# Nanobody variants against Stage V sporulation protein S

Target, Stage V sporulation protein S: MEVLKVSSKSNPNSVAGALAGVLREKGSAEIQAIGAGALNQAVKAVAIARGFVAPSGMDLICIPAFTDVEIDGEERTAIKLIVEPR

Starting nanobody, numbered sequentially along the chain: QLQLVESGGGLVQAGGSLRLSCTASGSAAIMGWFRQGPGKEREFVAYIVVDNGWTYYADSVKGRFTISRDNAKNTLYLQMNSLKSEDTAVYYCAAYRLRGGRPSYVWGKGTRVTVSS

Here is the predicted structure of the unmutated complex.
Amino acid sequence: MEVLKVSSKSNPNSVAGALAGVLREKGSAEIQAIGAGALNQAVKAVAIARGFVAPSGMDLICIPAFTDVEIDGEERTAIKLIVEPR
Amino acid sequence: QLQLVESGGGLVQAGGSLRLSCTASGSAAIMGWFRQGPGKEREFVAYIVVDNGWTYYADSVKGRFTISRDNAKNTLYLQMNSLKSEDTAVYYCAAYRLRGGRPSYVWGKGTRVTVSS
Repeated sequence: MEVLKVSSKSNPNSVAGALAGVLREKGSAEIQAIGAGALNQAVKAVAIARGFVAPSGMDLICIPAFTDVEIDGEERTAIKLIVEPR
Repeated sequence: QLQLVESGGGLVQAGGSLRLSCTASGSAAIMGWFRQGPGKEREFVAYIVVDNGWTYYADSVKGRFTISRDNAKNTLYLQMNSLKSEDTAVYYCAAYRLRGGRPSYVWGKGTRVTVSS
């Protein structure tokens, strides 16, 4: 599964473009965000991607969940957004 | 007010090449090409993310078409090689952007490509 890691400095338009590409190639995608700023950018990216892929007949859903990630040897809790067509 | 003007369409023999151009009057977040063949629904061809140049192609055109953009001229290109009769369509330039926080598409009028066998 392709995982898109998003930070508070990520450009939501660029993430949306990458997300749409992963969806067309793999059928689903996962976005990981740690903290409120990163999550804001991730959710914006999903919203942008929904509009972007709509002319192709794709209708996206987004499922948030908790996940653990390792950063510099330390386990951190992140939000993952599972994105797929319905 | 973003406007898109396509050019470069025409008649070409199968196996041949064409380059489409689309000049934009303003900026967009993602730009791309769609096409509509005779009796078919409009379909996605390719797009480019303006900020970082990342590209994506429909499976039907991978390896044959190349999307690119000239930032200085604010012009989007589609280089079409190894053309097939199935590529016959009106090709539309599209730009996707946020306006007032709302996503919107802007479409060109289209340029016709006819591939003869």

All structures and binding outcomes here were predicted by computation, and none was measured.

## Round 1: A29I

Predicted affinity for the target rose sharply after A29I, relative to the starting design. Binder residue 29 rested against target N13 both before and after, and binder P103 gained a contact with target G51. The larger, branched isoleucine probably filled the space beside N13 better than alanine's methyl group. This variant became the parent, the best design so far and the base for further swaps.

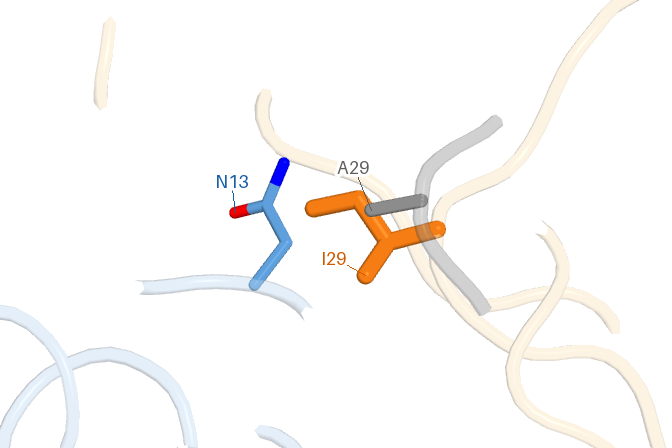
A29I beside target N13, with the old side chain in gray, the new one in orange and the target in blue. These views use one predicted model apiece and draw its polar contacts as dashes; the text goes by what most predictions agree on, which may be fewer bonds.

## Round 2: L98I and Y105T

Versus the parent, the L98I and Y105T variant was predicted to be the stronger binder. Binder I98 lay against target I48, as the leucine had. Binder Y105 had hydrogen-bonded to the backbone of target F52 and leaned on F52 and P55, whereas T105 only grazed P55.

Elsewhere, binder D51 and N52 gained hydrogen bonds to target N13 and S14, respectively, while binder W54 left target A18 and binder W107 left target P55. The new bonds may have outweighed the lost packing, but neither swap could be credited alone. Both were carried forward.

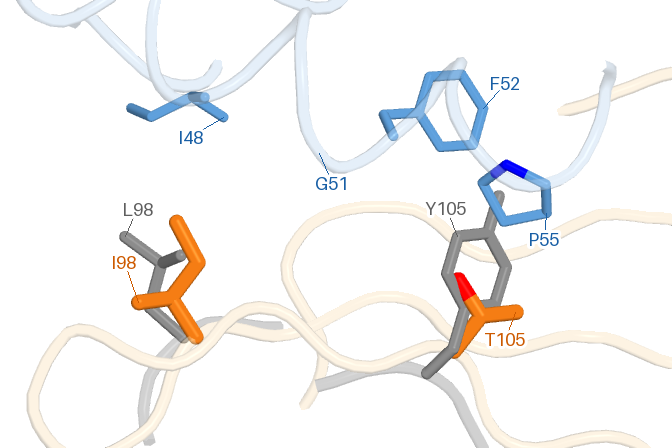
Y105T and L98I with target I48, G51, F52 and P55.

## Round 3: V49T and Y96L

The binder with V49T and Y96L was expected to bind far less avidly than the parent. Binder V49 had touched target G17, and binder Y96 had covered target I48, G51 and F52 while hydrogen-bonding to the backbones of I48 and F52. The variant could not be placed reliably on the target. Losing the tyrosine was a plausible cause, although this round did not separate the swaps. Neither was kept.

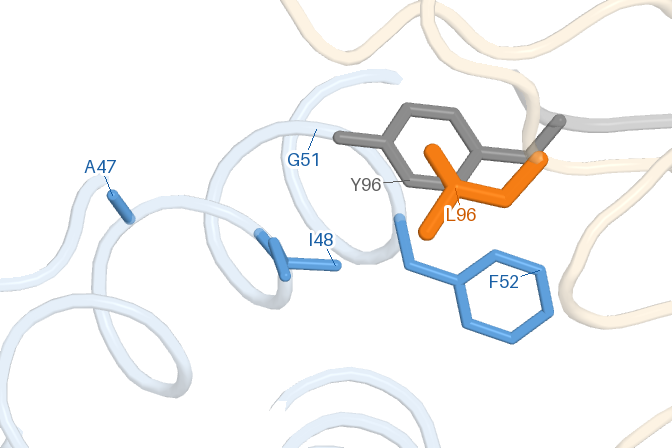
Y96L with target A47, I48, G51 and F52.

## Round 4: Y96M

Introducing Y96M greatly decreased predicted affinity, and the parent was retained. No dependable model of the complex emerged. Methionine is long and hydrophobic but has neither a flat ring nor a hydroxyl, so it probably could not reproduce the tyrosine's packing and hydrogen bonds along the target helix from I48 to F52.

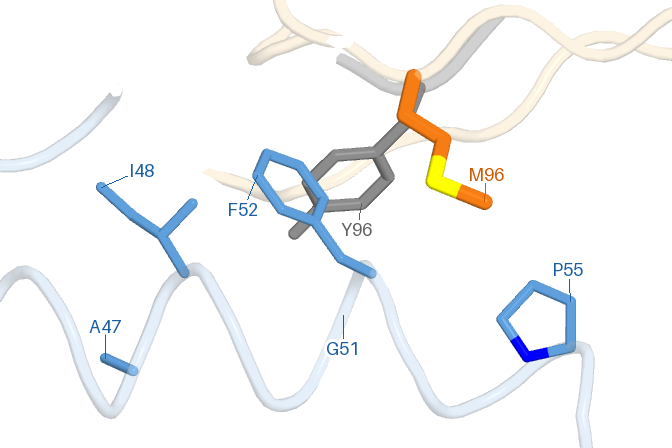
Y96M with target A47, I48, G51, F52 and P55.

## Round 5: Y47F

The Y47F variant showed reduced binding in the prediction. Binder Y47 had hydrogen-bonded to the backbones of target G17 and G21 and pressed against G17 and F52. Phenylalanine kept that packing and added target A20 and G21, and binder W54 regained target A18. The hydrogen bonds went with the hydroxyl, however, and the extra packing apparently did not make up for them. The swap was dropped.

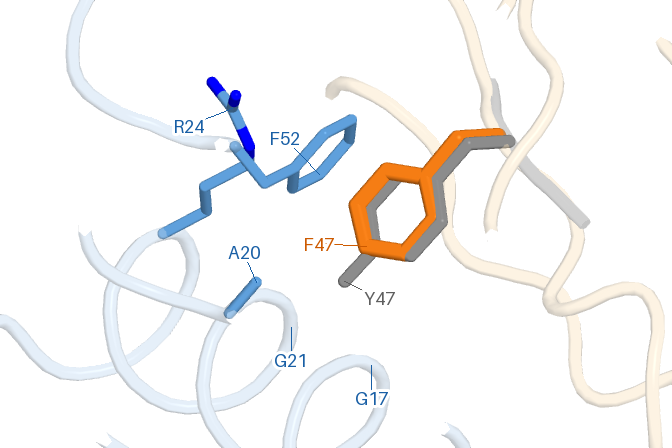
Y47F with target G17, A20, G21, R24 and F52.

## Round 6: I29L and Y56L

Computed affinity fell far below the parent's following I29L and Y56L. Binder I29 had met target N13, and binder Y56 had lain across target G17, A18 and G21, but the variant had no reliable bound arrangement. Such small residues leave a flat helix face that may suit a ring better than leucine, though either swap could have caused the loss. The parent stayed as it was.

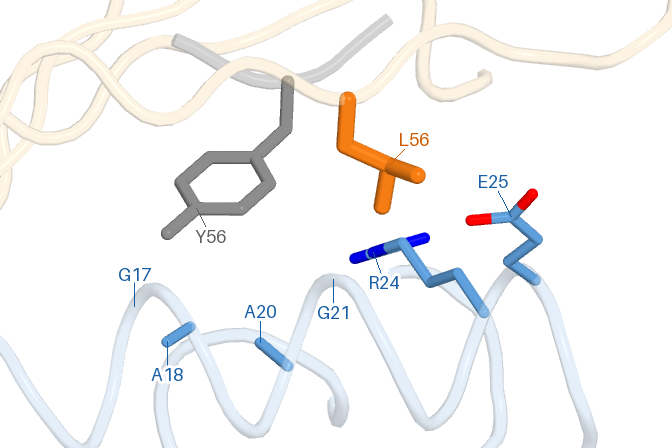
Y56L with the target helix around G17, A18, G21 and R24.

## Round 7: I30F and Y47Q

Against the parent, the I30F and Y47Q variant was modelled as the weaker binder. Binder I30 had touched only target F52, while F30 also reached G17 and A20. Binder Q47 kept the hydrogen bond to the target G17 backbone and made one to R24, but lost the G21 bond and the ring's packing.

The binder also shifted on the target. Its I29 met target F52, its F34 met target R24, and its D51 traded bonds with target N11 and N13 for one with S14, which binder N52 released. The new arrangement seemed a poorer fit despite the added contacts, and neither swap was kept.

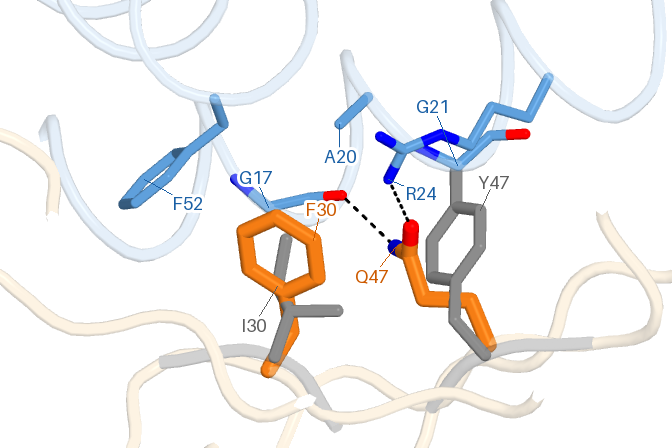
Y47Q and I30F with target G17, A20, G21, R24 and F52, the old binder superimposed on the new pose.

## Round 8: D51Y and T105Y

With D51Y and T105Y, the binder was expected to hold the target less tightly than the parent did. Binder Y51 rested on target N11 in place of the aspartate's hydrogen bonds to N11 and N13. Binder Y105 recovered its bond to the target F52 backbone and its packing against F52 and P55, while binder I98 lost target I48. A bulky ring may have suited the polar patch at N11 poorly, but the two effects were not separable. The parent was retained.

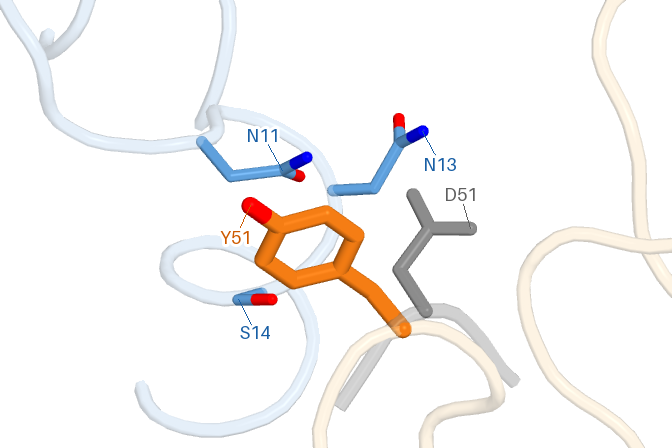
D51Y with target N11, N13 and S14.

## Round 9: I30P

Introducing I30P cut predicted affinity severely. Binder I30 had sat against target F52, and the proline variant gave no trustworthy complex. Proline restricts the backbone and lacks an amide hydrogen, so it may have distorted the segment carrying binder I29 as well as removing a hydrophobic contact. It was not carried forward.

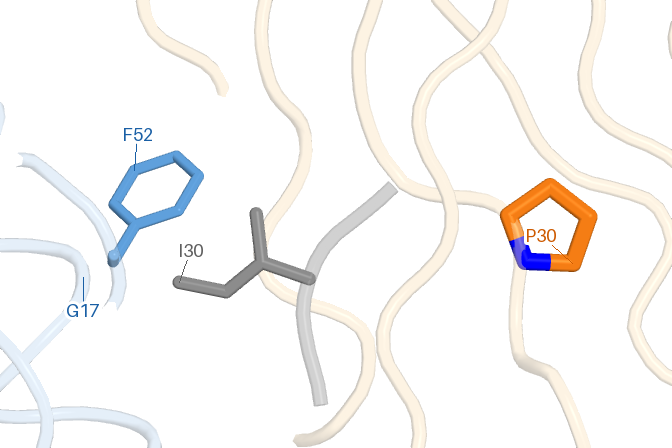
I30P with target G17 and F52, the variant superimposed on the parent's pose.

## Round 10: V49T and D51Y

The V49T and D51Y variant showed greatly reduced predicted binding. Binder T49 touched target G17 as valine had, and binder Y51 again replaced hydrogen bonds to target N11 and N13 with packing against N11. The loss was larger than in round 8, perhaps because threonine put a hydroxyl into a nonpolar contact, or because T105Y had softened the earlier loss. Both swaps were discarded.

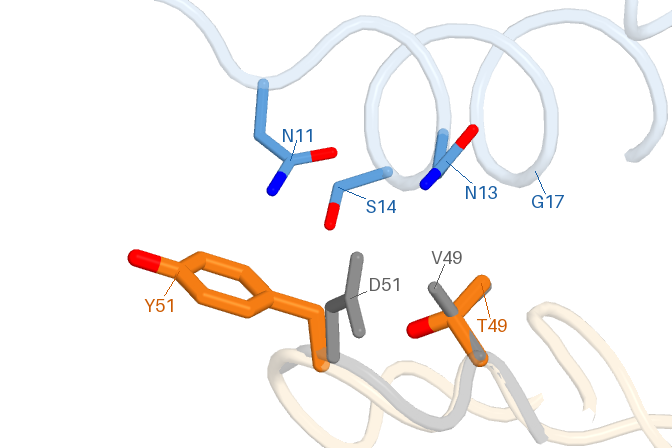
D51Y and V49T with target N11, N13, S14 and G17.

## Round 11: Y47N

Modelled affinity dropped steeply from the parent's after Y47N, and the swap was not kept. The variant found no well-defined position on the target. Asparagine can form hydrogen bonds, but it was probably too short to reach the backbones of target G17 and G21, and it offered no ring to target F52.

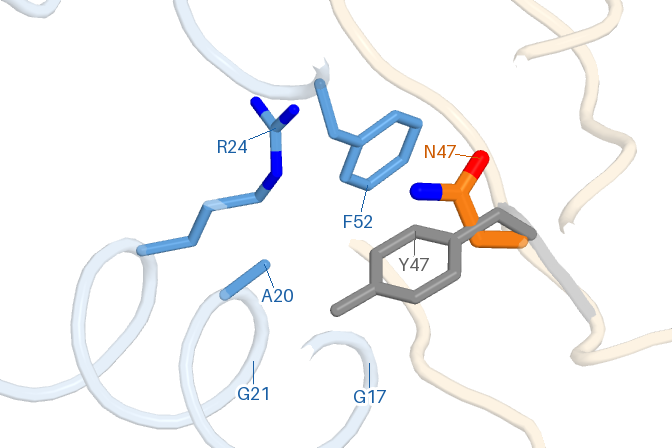
Y47N with target G17, A20, G21, R24 and F52, the variant overlaid on the parent's pose.

## Round 12: D51P

Compared with the parent, the D51P variant was predicted to be much the weaker binder. Where the aspartate had hydrogen-bonded to target N11 and N13, proline only brushed N11, N13 and S14. Binder W54 regained target A18. Besides having no polar side chain, proline may have forced an unfavorable shape on this binder loop. The parent was unchanged.

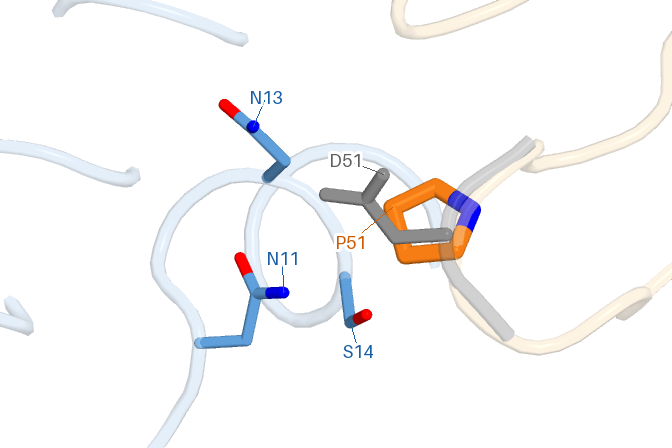
D51P with target N11, N13 and S14.

## Round 13: W54K

The binder with W54K was expected to bind more avidly than the parent. Neither the tryptophan nor the lysine made a lasting contact with the target, so the contacts did not explain the gain. A charged, flexible side chain may simply have suited a position outside the interface better than a large aromatic one. This variant became the parent.

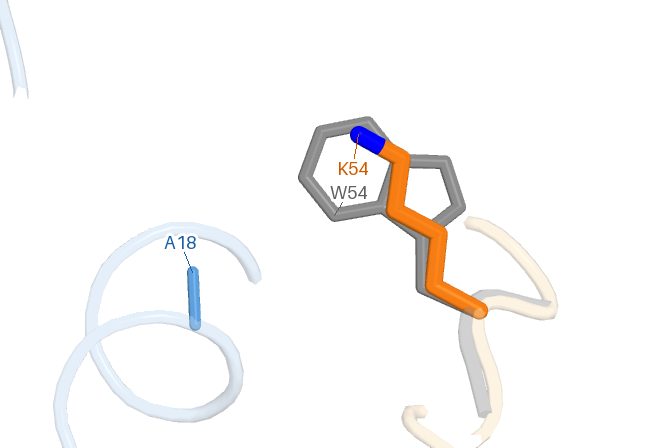
W54K with target A18.

## Round 14: I29A and Y96F

Introducing I29A and Y96F greatly lowered computed affinity. In this parent, binder I29 touched target N13, and binder Y96 covered target I48, G51 and F52 with a hydrogen bond to the I48 backbone. The variant could not be positioned with confidence. It had lost bulk at one site and a hydroxyl at the other, so the cost of the hydroxyl alone remained unknown. Neither swap was kept.

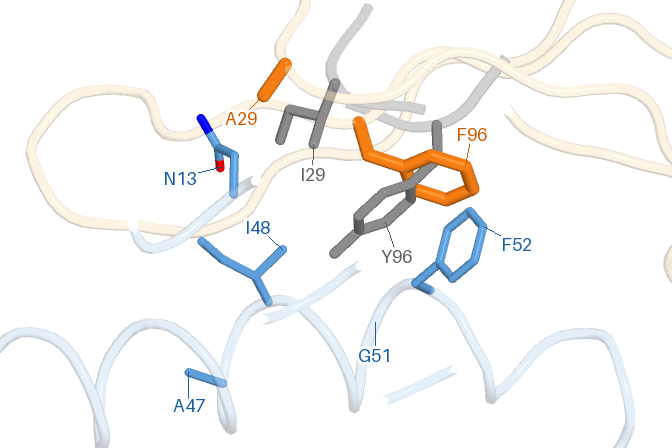
Y96F and I29A with target N13, A47, I48, G51 and F52.

## Round 15: I29L

The I29L variant showed weaker predicted binding than the parent and was set aside. Leucine met target N13 just as isoleucine had, so the contacts gave no clear reason. The two are the same size, but isoleucine branches closer to the backbone, which may have given a closer fit or a steadier loop. The milder loss here suggested that Y56L had contributed in round 6.

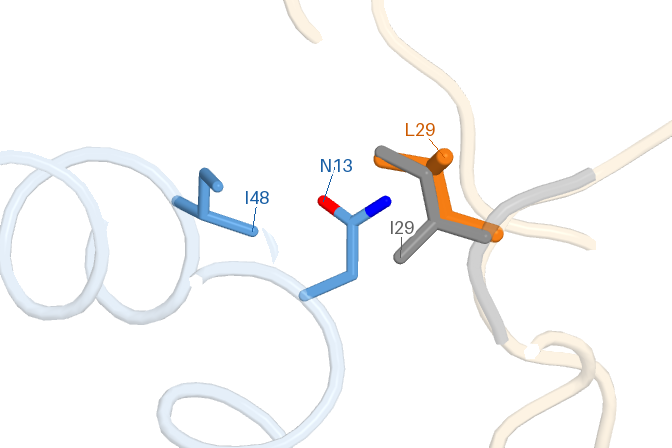
I29L with target N13 and I48.

## Round 16: I29A

Predicted affinity following I29A was far lower than the parent's. With the isoleucine that had rested on target N13 cut back to alanine, no reliable complex was obtained. This mirrored round 1 and suggested that the swaps adopted since then had not removed the need for bulk at binder position 29. The isoleucine stayed.

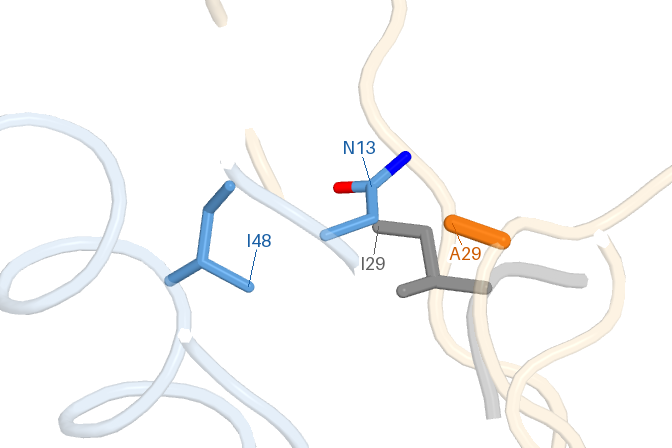
I29A with target N13 and I48.

## Round 17: D51G and N52D

Versus the parent, the D51G and N52D variant was predicted to be about as good a binder. Glycine at binder position 51 gave up the hydrogen bonds to target N11 and N13 and made no stable contact, while binder D52 kept the asparagine's bond to target S14. The lost bonds therefore seemed dispensable in this setting, perhaps because the negative charge moved next door or because glycine let the loop relax. With no gain, the parent was retained.

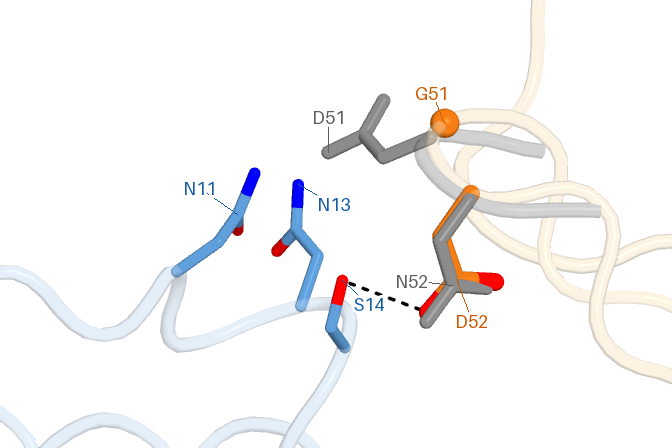
D51G and N52D with target N11, N13 and S14.

## Round 18: Y96L

The binder with Y96L was expected to bind much less tightly than the parent, which was kept. The tyrosine had spanned target I48, G51 and F52, and the leucine variant had no convincing placement. This swap was thus enough for a large loss without the V49T of round 3. As with methionine, hydrophobicity alone appeared insufficient here.

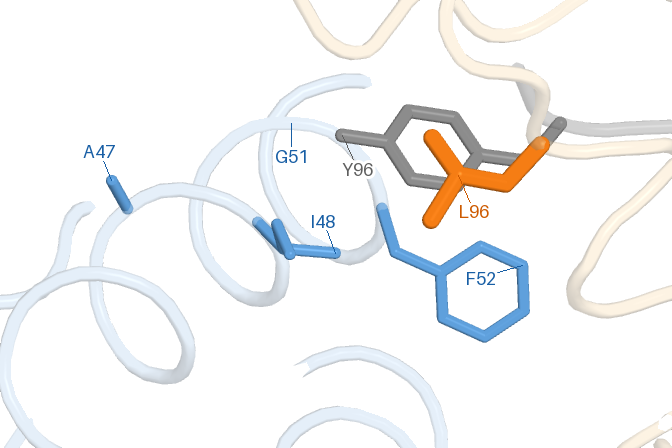
Y96L with target A47, I48, G51 and F52.

## Round 19: Y47S

Introducing Y47S sharply decreased modelled affinity, and the parent stood. The prediction did not settle on a bound structure. Serine retains a hydroxyl but holds it close to the binder's backbone, probably out of reach of target G17 and G21, and it has little surface to offer target F52.

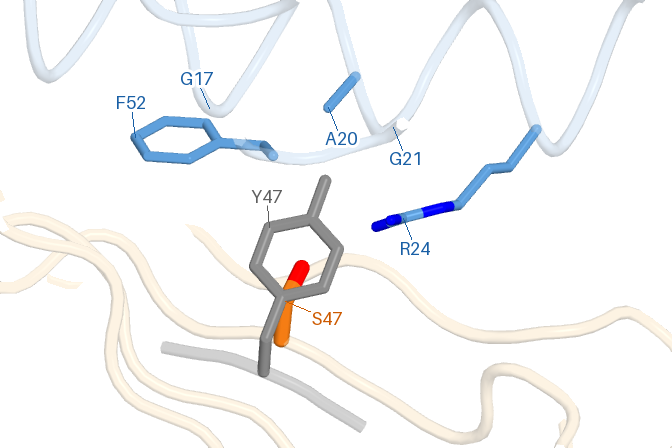
Y47S with target G17, A20, G21, R24 and F52.

## The design with A29I, W54K, L98I and Y105T

The best design overall was the parent from round 13. It was predicted to bind far better than the starting design, and its interface was modelled with confidence.

Its sequence: QLQLVESGGGLVQAGGSLRLSCTASGSAIIMGWFRQGPGKEREFVAYIVVDNGKTYYADSVKGRFTISRDNAKNTLYLQMNSLKSEDTAVYYCAAYRIRGGRPSTVWGKGTRVTVSS

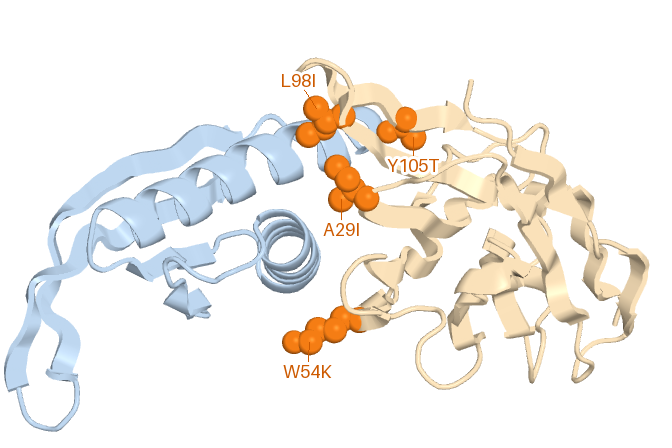
The whole final complex, with the target in pale blue, the binder in pale orange and the side chains that differ from the start as orange spheres.

## What the predictions favored for this target

The predictions favored tyrosines laid against the target's helices, where glycines leave the backbone accessible. Binder Y47 bonded to the backbones of target G17 and G21 while touching F52, and binder Y96 covered target I48, G51 and F52. Position 47 appeared to need both ring and hydroxyl, since phenylalanine was worse and short polar residues far worse. At position 96, leucine and methionine were both very costly. Binder Y56 covered target G17, A18 and G21, though the evidence for keeping it came only from a paired swap.

Branched hydrophobic residues supported these rings. Against target N13, binder position 29 did best with isoleucine, less well with leucine and far worse with alanine. Binder I30, V49 and I98 met target F52, G17 and I48, respectively, and binder F44 and P103 added packing against target R24 and G51.

Near target N11, N13 and S14, the predictions favored small or polar residues at binder positions 51 and 52, with an aspartate in both of the best-ranked pairs. Lysine was preferred to tryptophan at binder position 54, and threonine at 105 did well alongside I98. The changes to avoid were replacing the binder's Y47 or Y96, shrinking its I29, and placing proline at 30 or 51. Tyrosine at 51 and threonine at 49 also appeared only in variants predicted to be weaker, though neither was tried alone.